# Reshaping a nanobody against a SUKH-3 domain protein

The surface this nanobody covers runs across beta strands bearing a tryptophan and a tyrosine, bordered by acidic loop residues and the end of a helix. It belongs to a SUKH-3 domain containing protein from Actinomycetes. Every structure here, like every gain, loss or tie, is computed rather than measured.

Target: MASRFGRLPDGWTLARVAQVAMAEDAALMPLHTPVLLDGTPVQPSLIIQVGGLCVVREDGYLVGGMDDSGVISCWASYGDDLADVLRGL

Starting binder: EVQLVESGGGLVQAGGSLRLFCAASGFTVSDYNIAWLRQAPGKRREWVADIKPDGRINYADSVKDRFTISRDNAKNTVSLQMNSLKPEDTAIYFCARADPPYGLGGLPPGGPYAYWGQGTQVTVSS

Here is the predicted structure of the unmutated complex.
């Protein structure tokens, strides 16, 4: 079992993610990628790279960015609905 | 020196209105993504609304149709008109500048919001 990546919600594809975010593409990031919220580690169930940003599911969806060392620093929760989060990017 | 100062918070009954202001110095507000975020005690910081340099505006679904963000370039301020307030809107409200570049590559370790105001308290009683 290769559960190194999270799963998109039912009915979603990476192509749909990119489309809703108005980005060129989207990719899943490995779940072991370090993710911080205000300097505190979080344990994501899904990490999407899209539009130069990262969308991270832990309870709801957080939004952050990846630095040069590969750490994702999130600054806020954007809610529980992926489409609404992507439209807010 | 880059600074953001929030004002306009207060105590209001449910159904009431408040207008928050974010006064910026050291930069031009129309050059950056300026966001309103809020944090209630014991909860994670929540994005509320933003206005991008090109004028595009987005709102969190929980405040859509009740809150209006606007920008006054002459005063170098961003404001948040909050109508039909609910007790769940109770929080400290912050304005923040997304930094640099807006929405793309090379984000600093603290994310794009390296510059925050001190926050203004909004309390909505039932």
């Amino acid at each position: 079992m290769a559960s190194r990546f999270g799963r998109l919600p039912d009915g979603w594809t990476l192509a749909r993610v990119a489309q809703v975010a108005m980005a060129e593409d989207a990719a899943l990031m490995p779940l072991h990628t370090p993710v911080l919220l205000d300097g505190t580690p979080v344990q994501p169930s899904l990490i999407i790279q899209v539009g130069g940003l990262c969308v991270v599911r832990e309870d709801g969806y957080l939004v952050g960015g990846m630095d040069d060392s590969g750490v994702i620093s999130c600054w806020a929760s954007y809610g529980d609905d992926l489409a609404d989060v992507l439209r807010g990017l | 020196e880059v600074q953001l100062v929030e004002s306009g918070g207060g105590l209001v009954q449910a159904g009431g209105s408040l207008r928050l202001f974010c006064a910026a110095s050291g930069f031009t507000v129309s050059d950056y993504n300026i966001a309103w975020l809020r944090q209630a005690p014991g909860k994670r910081r929540e994005w509320v609304a933003d206005i991008k340099p090109d004028g595009r505006i987005n709102y969190a679904d929980s405040v859509k149709d009740r809150f209006t963000i606007s920008r006054d370039n002459a005063k170098n301020t961003v404001s948040l008109q909050m109508n039909s307030l609910k007790p769940e809107d109770t929080a400290i409200y912050f304005c923040a500048r997304a930094d640099p570049p807006y929405g793309l590559g090379g984000l600093p370790p603290g994310g794009p919001y390296a510059y925050w105001g001190q926050g203004t308290q909004v309390t909505v009683s039932s």

Numbering is sequential along each chain, with no antibody scheme. At the outset, the binder's framework residues Arg44 and Arg45 form salt bridges with target Glu58 and Asp38, while Arg45 and Trp47 make backbone hydrogen bonds to target Ser77. The binder's long CDR3 loop lies against target Gly65 and Trp75. Each step modifies the incumbent, the best design so far.

## Step 1: proline 109 to valine

Binder Pro109, in CDR3, has no steady target contact. Changing it to valine seems to leave predicted affinity intact, so the incumbent stays. Val109 finds no partner either, and contacts gained elsewhere bring no clear benefit.

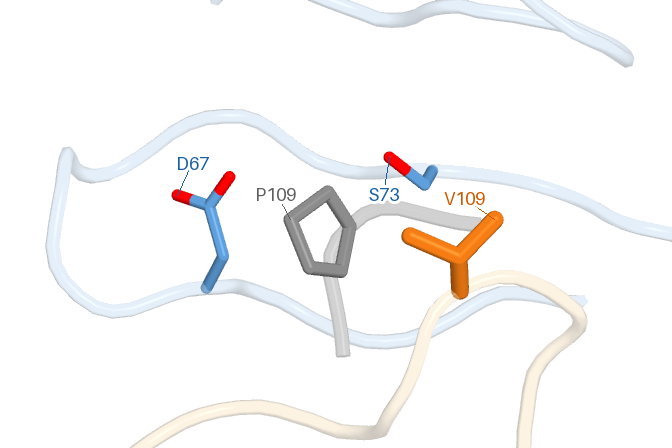
Proline 109 to valine, with the old side chain gray, the new one orange, and target Asp67 and Ser73 blue. Here and below, any dashes link polar atoms that lie close in one sampled model; the text counts only contacts that most of the models share.

## Step 2: leucine 107 to valine

Binder Leu107, also in CDR3, rests against target Gly65. After shortening it to valine, the binder is expected to bind as before, and leucine stays. Val107 still reaches Gly65, which may explain the tie.

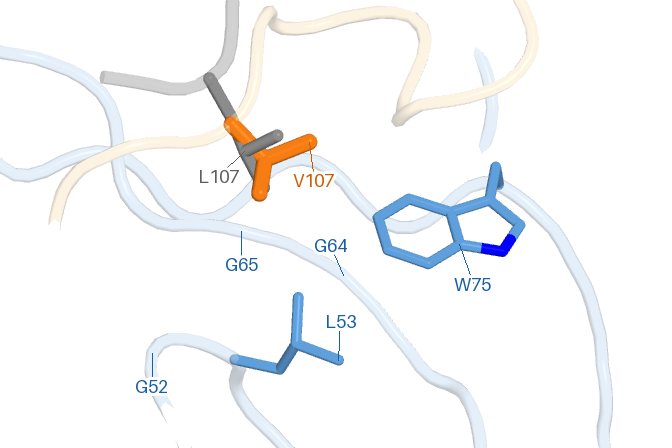
Leucine 107 to valine, with target Leu53, Gly65 and Trp75.

## Step 3: lysine 52 to asparagine

In CDR2, binder Lys52 grazes target Gly88 and Leu89. The asparagine form is predicted to perform worse than the incumbent and is dropped. Its position on the target is too uncertain for contacts to explain the loss.

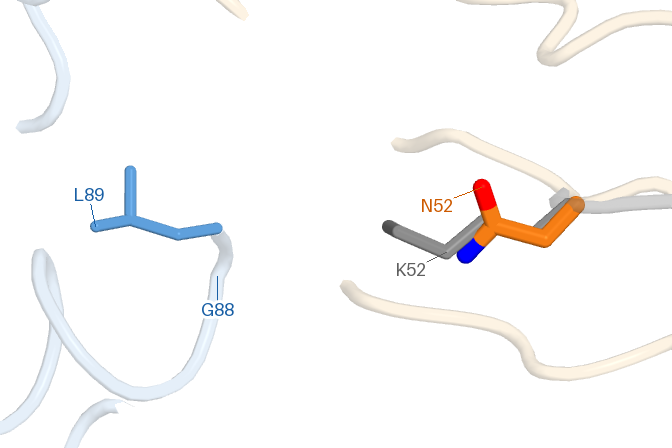
Lysine 52 to asparagine, overlaid on the earlier pose beside target Gly88 and Leu89.

## Step 4: proline 112 to phenylalanine

Binder Pro112, in CDR3, leans on target Trp75. With phenylalanine there, computed affinity increases, and this becomes the incumbent.

Phe112 touches target Leu53 as well as Trp75, so the larger ring plausibly covers more of this hydrophobic patch. Binder Lys52 and Asn58 also gain hydrogen bonds to the target backbone at Leu89 and Arg87, so some benefit may be indirect.

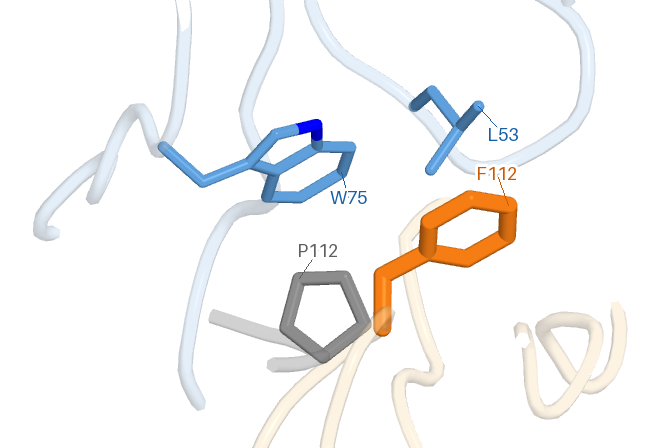
Proline 112 to phenylalanine, with target Leu53 and Trp75.

## Step 5: alanine 98 to leucine

Binder Ala98, at the base of CDR3, makes no lasting target contact. The change to leucine increases predicted affinity and is kept.

Leu98 reaches target Trp75, probably burying ring surface that alanine is too short to cover. The binder shifts, its Arg44 gaining a hydrogen bond to the backbone of target Glu58 while its Leu107 leaves target Gly65.

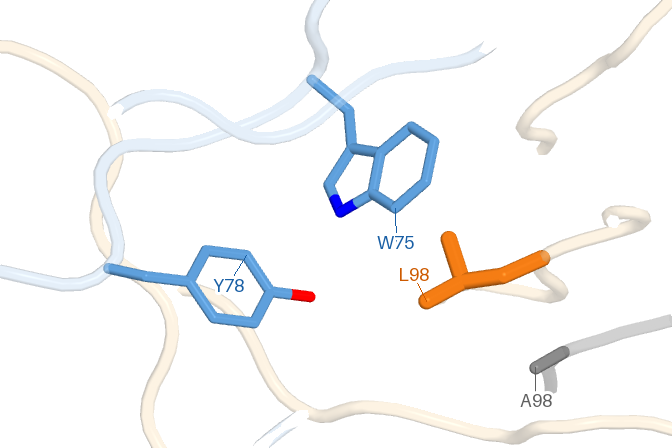
Alanine 98 to leucine, with target Trp75 and Tyr78.

## Step 6: asparagine 58 to histidine

Binder Asn58, in CDR2, sits against target Gly88. Histidine appears to leave modelled affinity unchanged and is not adopted. It adds packing with target Arg87 and a hydrogen bond to that residue's backbone, perhaps offset by binder Arg44 losing its bond to the backbone of target Glu58.

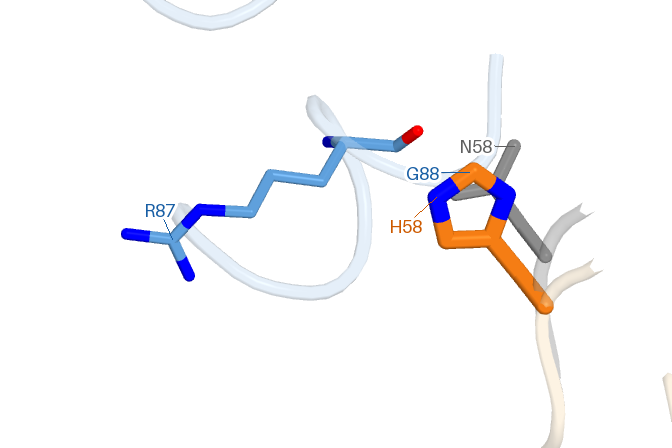
Asparagine 58 to histidine, with target Arg87 and Gly88.

## Step 7: proline 109 to valine

Binder Pro109 now brushes target Asp68. After the change to valine, predicted binding is much as before, and proline stays. Val109 again has no stable contact, so it presumably adds little.

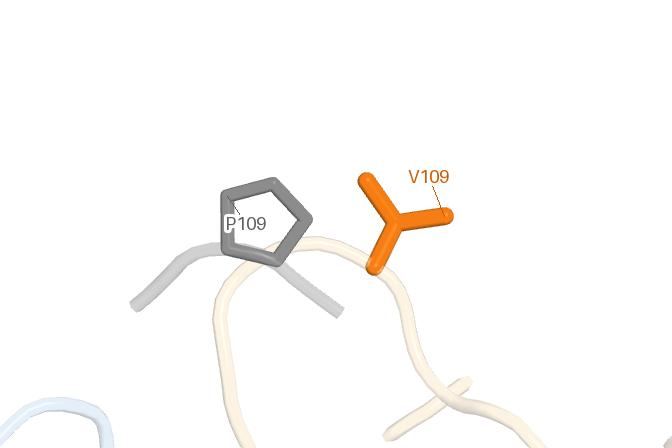
Proline 109 to valine, with the old binder overlaid on the new pose and no target residue close enough to draw.

## Step 8: leucine 107 to phenylalanine, phenylalanine 112 to tyrosine, alanine 114 to arginine

In the binder's CDR3, Leu107 touches target Gly52, Phe112 touches target Gly65 and Trp75, and Ala114 also meets Trp75. The combined form is predicted to perform worse than the incumbent and is discarded.

Phe107 spreads over target Leu53, Gly65 and Trp75, and Tyr112 meets target Ser73 and Trp75, but Arg114 has no steady partner. A long charged side chain may suit this hydrophobic spot poorly, though no single change can be blamed.

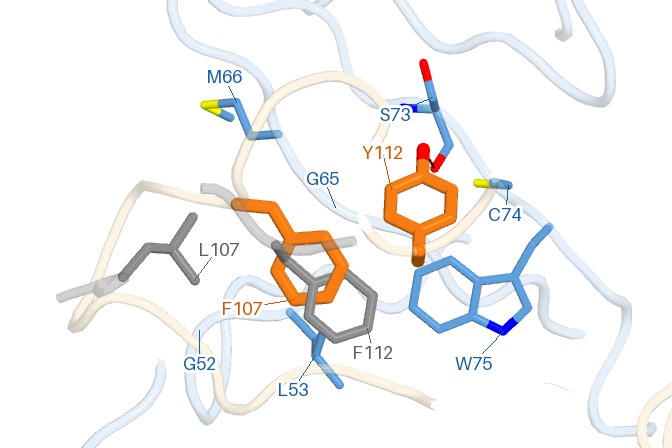
Leucine 107 to phenylalanine and phenylalanine 112 to tyrosine, overlaid in the new pose with target Leu53, Gly65, Ser73 and Trp75.

## Step 9: phenylalanine 112 to tyrosine

Binder Phe112, against target Gly65 and Trp75, now changes alone. With tyrosine, computed affinity matches the incumbent's, and phenylalanine stays. Tyr112 only skims target Asp67, so the contacts do not explain the tie. It does suggest that tyrosine alone did not cause the previous loss.

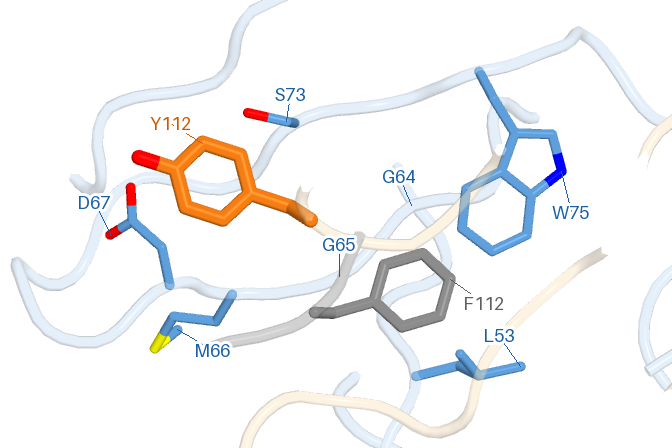
Phenylalanine 112 to tyrosine, with target Gly65, Asp67 and Trp75.

## Step 10: lysine 52 to leucine, leucine 104 to isoleucine, glycine 111 to methionine

Binder Lys52 hydrogen-bonds to the backbone of target Leu89. In CDR3, Leu104 contacts target Val50, and Gly111 grazes target Met66 and Asp67. Together, the changes sharply decrease predicted affinity and are rejected.

Leucine's side chain cannot make lysine's hydrogen bond, Ile104 loses Val50, and Met111 makes only glancing contact. Alongside step 3, this hints that lysine suits the target's C-terminal end, although the other changes may share the cost.

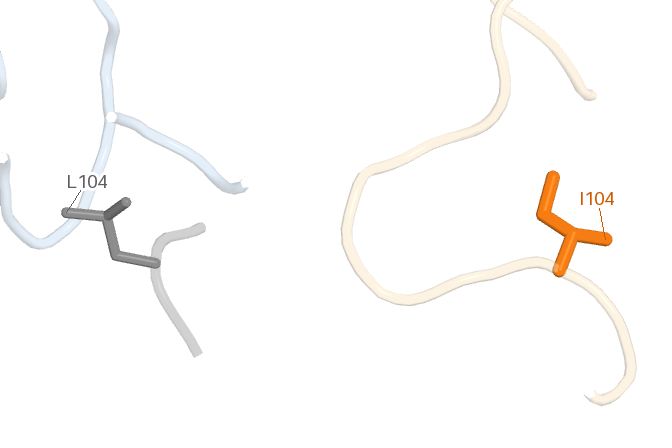
Leucine 104 to isoleucine, overlaid in the new pose with no target residue close enough to draw.

## Step 11: leucine 98 to valine, leucine 107 to isoleucine, phenylalanine 112 to aspartate

Binder Leu98 and Phe112 share target Trp75, Phe112 also meets target Gly65, and binder Leu107 touches target Gly52. The changes seem to preserve predicted affinity, so the incumbent stands.

Val98 holds on to Trp75, Ile107 moves to target Asp67 and Asp68, and Asp112 disengages. The shifted binder may compensate by placing its Arg56 on target Met22 and its Tyr113 on target Leu53.

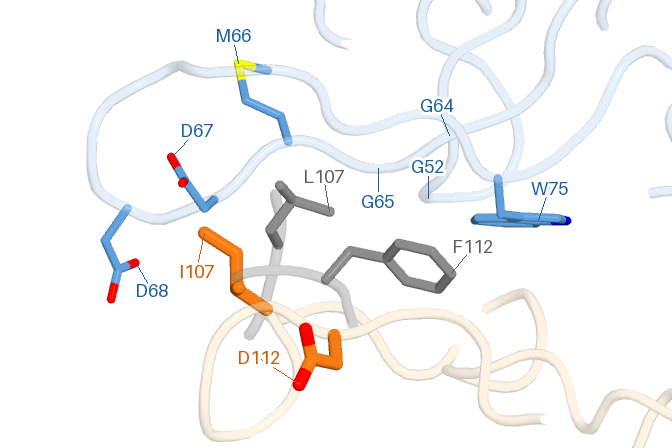
Leucine 107 to isoleucine and phenylalanine 112 to aspartate, with target Gly65, Asp67, Asp68 and Trp75.

## Step 12: leucine 107 to isoleucine, glycine 110 to tyrosine, glycine 111 to aspartate

Binder Leu107 touches target Gly52, the backbone of binder Gly110 hydrogen-bonds to target Asp68, and binder Gly111 brushes target Met66 and Asp67. After these changes, the binder is expected to bind more loosely, and none is kept.

Ile107 loses contact, Tyr110 rests on Asp68 without the hydrogen bond, and Asp111 sits near that same negative charge. Repulsion is a plausible contributor.

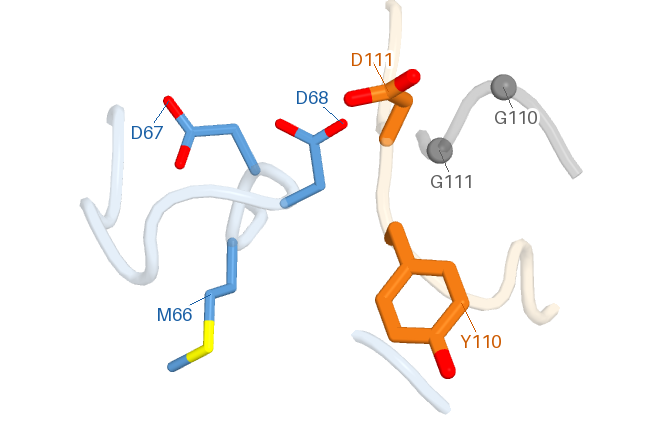
Glycine 110 to tyrosine and glycine 111 to aspartate, overlaid in the new pose with target Met66, Asp67 and Asp68.

## Step 13: proline 100 to phenylalanine, proline 109 to valine, glycine 110 to arginine

In CDR3, Pro100 grazes target Leu53, Pro109 grazes target Asp68, and Gly110 bonds to Asp68 through its backbone. With these changes, computed affinity rises, giving a new incumbent.

The pose shifts, and Phe100 settles on Leu53. Val109 touches target Gly52, and its backbone bonds to target Gln49. Arg110 lies along target Met66 and Asp68, bonding to the latter's backbone, while binder Gly111 pairs backbones with Met66. A ring on hydrophobic surface and a positive charge beside an acidic loop both make chemical sense, but the credit belongs to the set.

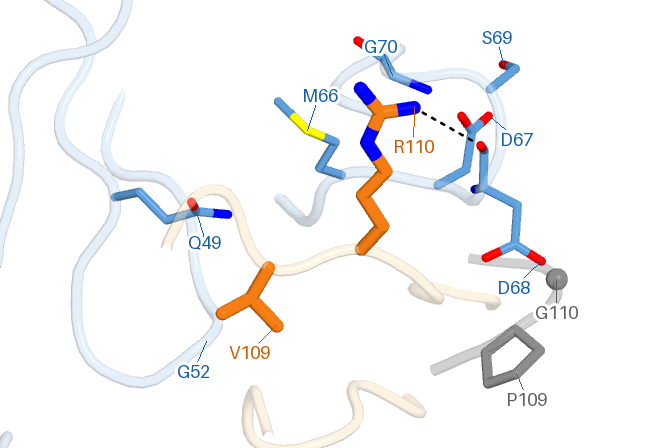
Glycine 110 to arginine and proline 109 to valine, overlaid in the new pose with target Gln49, Gly52, Met66 and Asp68.

## Step 14: valine 109 to threonine, glycine 111 to phenylalanine, phenylalanine 112 to tyrosine

Binder Val109 engages target Gln49 and Gly52. Binder Gly111 and Phe112 pair backbones with target Met66, and Phe112 also covers target Gly65, Ser73 and Trp75. The new form is predicted to fare worse than the incumbent and is set aside.

Thr109 loses contact. Phe111 meets target Asp67 and Tyr112 meets target Leu53 and Gly65, but the backbone pairing is gone. That close approach may need glycine's small size, though these changes cannot be separated.

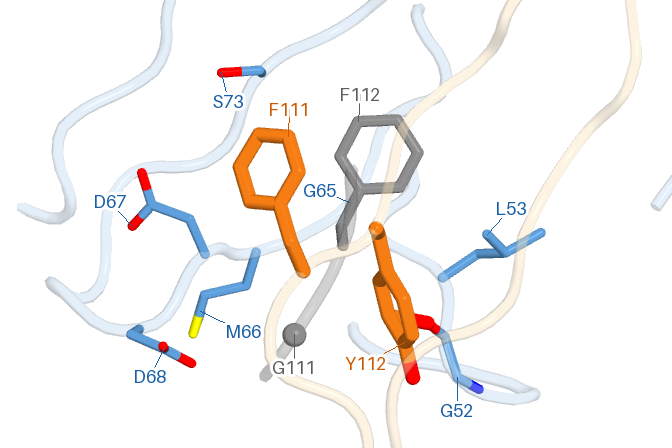
Phenylalanine 112 to tyrosine and glycine 111 to phenylalanine, with target Leu53, Gly65, Met66 and Asp67.

## Step 15: proline 108 to arginine, arginine 110 to proline, alanine 114 to proline

Binder Pro108 rests on target Met29 and Met66, binder Arg110 engages target Met66 and Asp68, and binder Ala114 now lacks steady contact. The changes decrease modelled affinity, so the incumbent stays.

Arg108 leaves the methionines, and Pro110 touches Asp68 but cannot donate a hydrogen bond. Binder Val109 also loses its bond to target Gln49. These losses probably outweigh gains such as Pro114 reaching target Trp75.

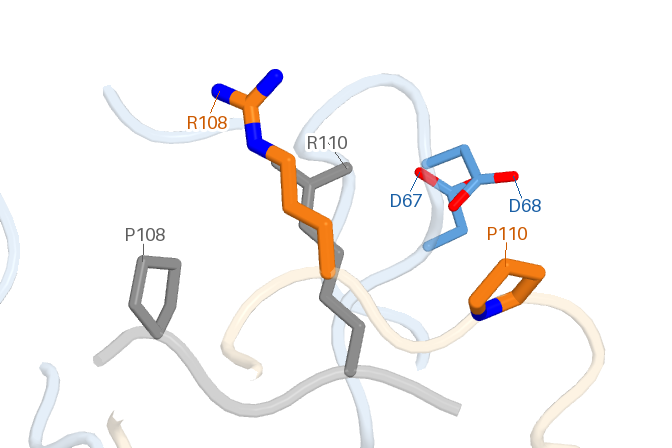
Arginine 110 to proline and proline 108 to arginine, overlaid in the new pose with target Asp67 and Asp68.

## Step 16: phenylalanine 112 to leucine

Binder Phe112 nestles among target Gly65, Met66, Ser73 and Trp75. Leucine seems to diminish predicted affinity and is not kept.

Leu112 has no steady contact, and in the shifted pose binder Leu107 leaves target Ala27 and Gln49. The ring may anchor this particular loop arrangement, since the previous incumbent tolerated losing its contacts.

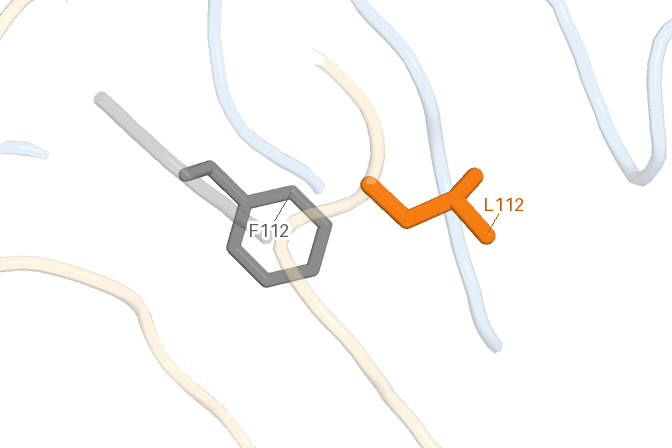
Phenylalanine 112 to leucine, overlaid in the new pose with no target residue close enough to draw.

## The resulting design

The best design comes from step 13 and is predicted to bind far better than the start. It carries alanine 98 to leucine, proline 100 to phenylalanine, proline 109 to valine, glycine 110 to arginine and proline 112 to phenylalanine.

Final binder: EVQLVESGGGLVQAGGSLRLFCAASGFTVSDYNIAWLRQAPGKRREWVADIKPDGRINYADSVKDRFTISRDNAKNTVSLQMNSLKPEDTAIYFCARLDFPYGLGGLPVRGFYAYWGQGTQVTVSS

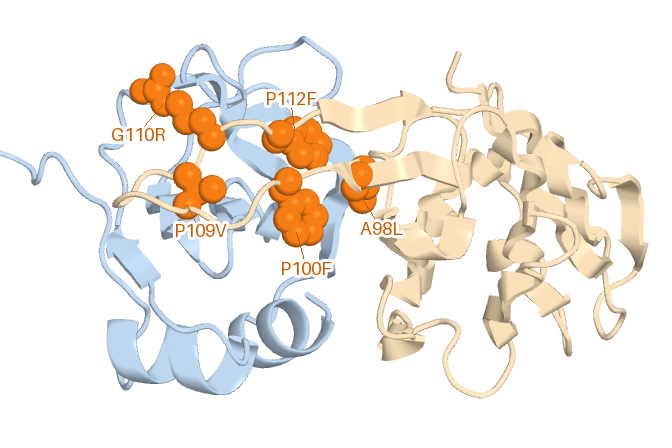
The whole final complex, with the target pale blue, the binder pale orange and changed side chains as orange spheres.

## What this target wants

The predictions favor hydrophobic cover for target Trp75 and Leu53. Binder Leu98 and Phe112 each help as single changes, while Phe100 is supported only in combination. The binder's framework supplies the rest of the base, untested by substitution: Leu37 and Trp116 on target Trp75, Trp47 on target Tyr78, and Arg44 and Arg45 facing acidic residues.

Around target Met66 and Asp68, they favor a close-fitting CDR3 with compact Pro108 and Val109, positive Arg110 and tiny Gly111, held by backbone hydrogen bonds. Context matters, since Val109 alone is neutral.

They argue against replacing binder Lys52, or trading Phe112 for leucine in the final loop. More tentatively, because the evidence comes from combined changes, they disfavor acid or bulk at binder position 111, tyrosine or proline at 110, and arginine at 108 or 114.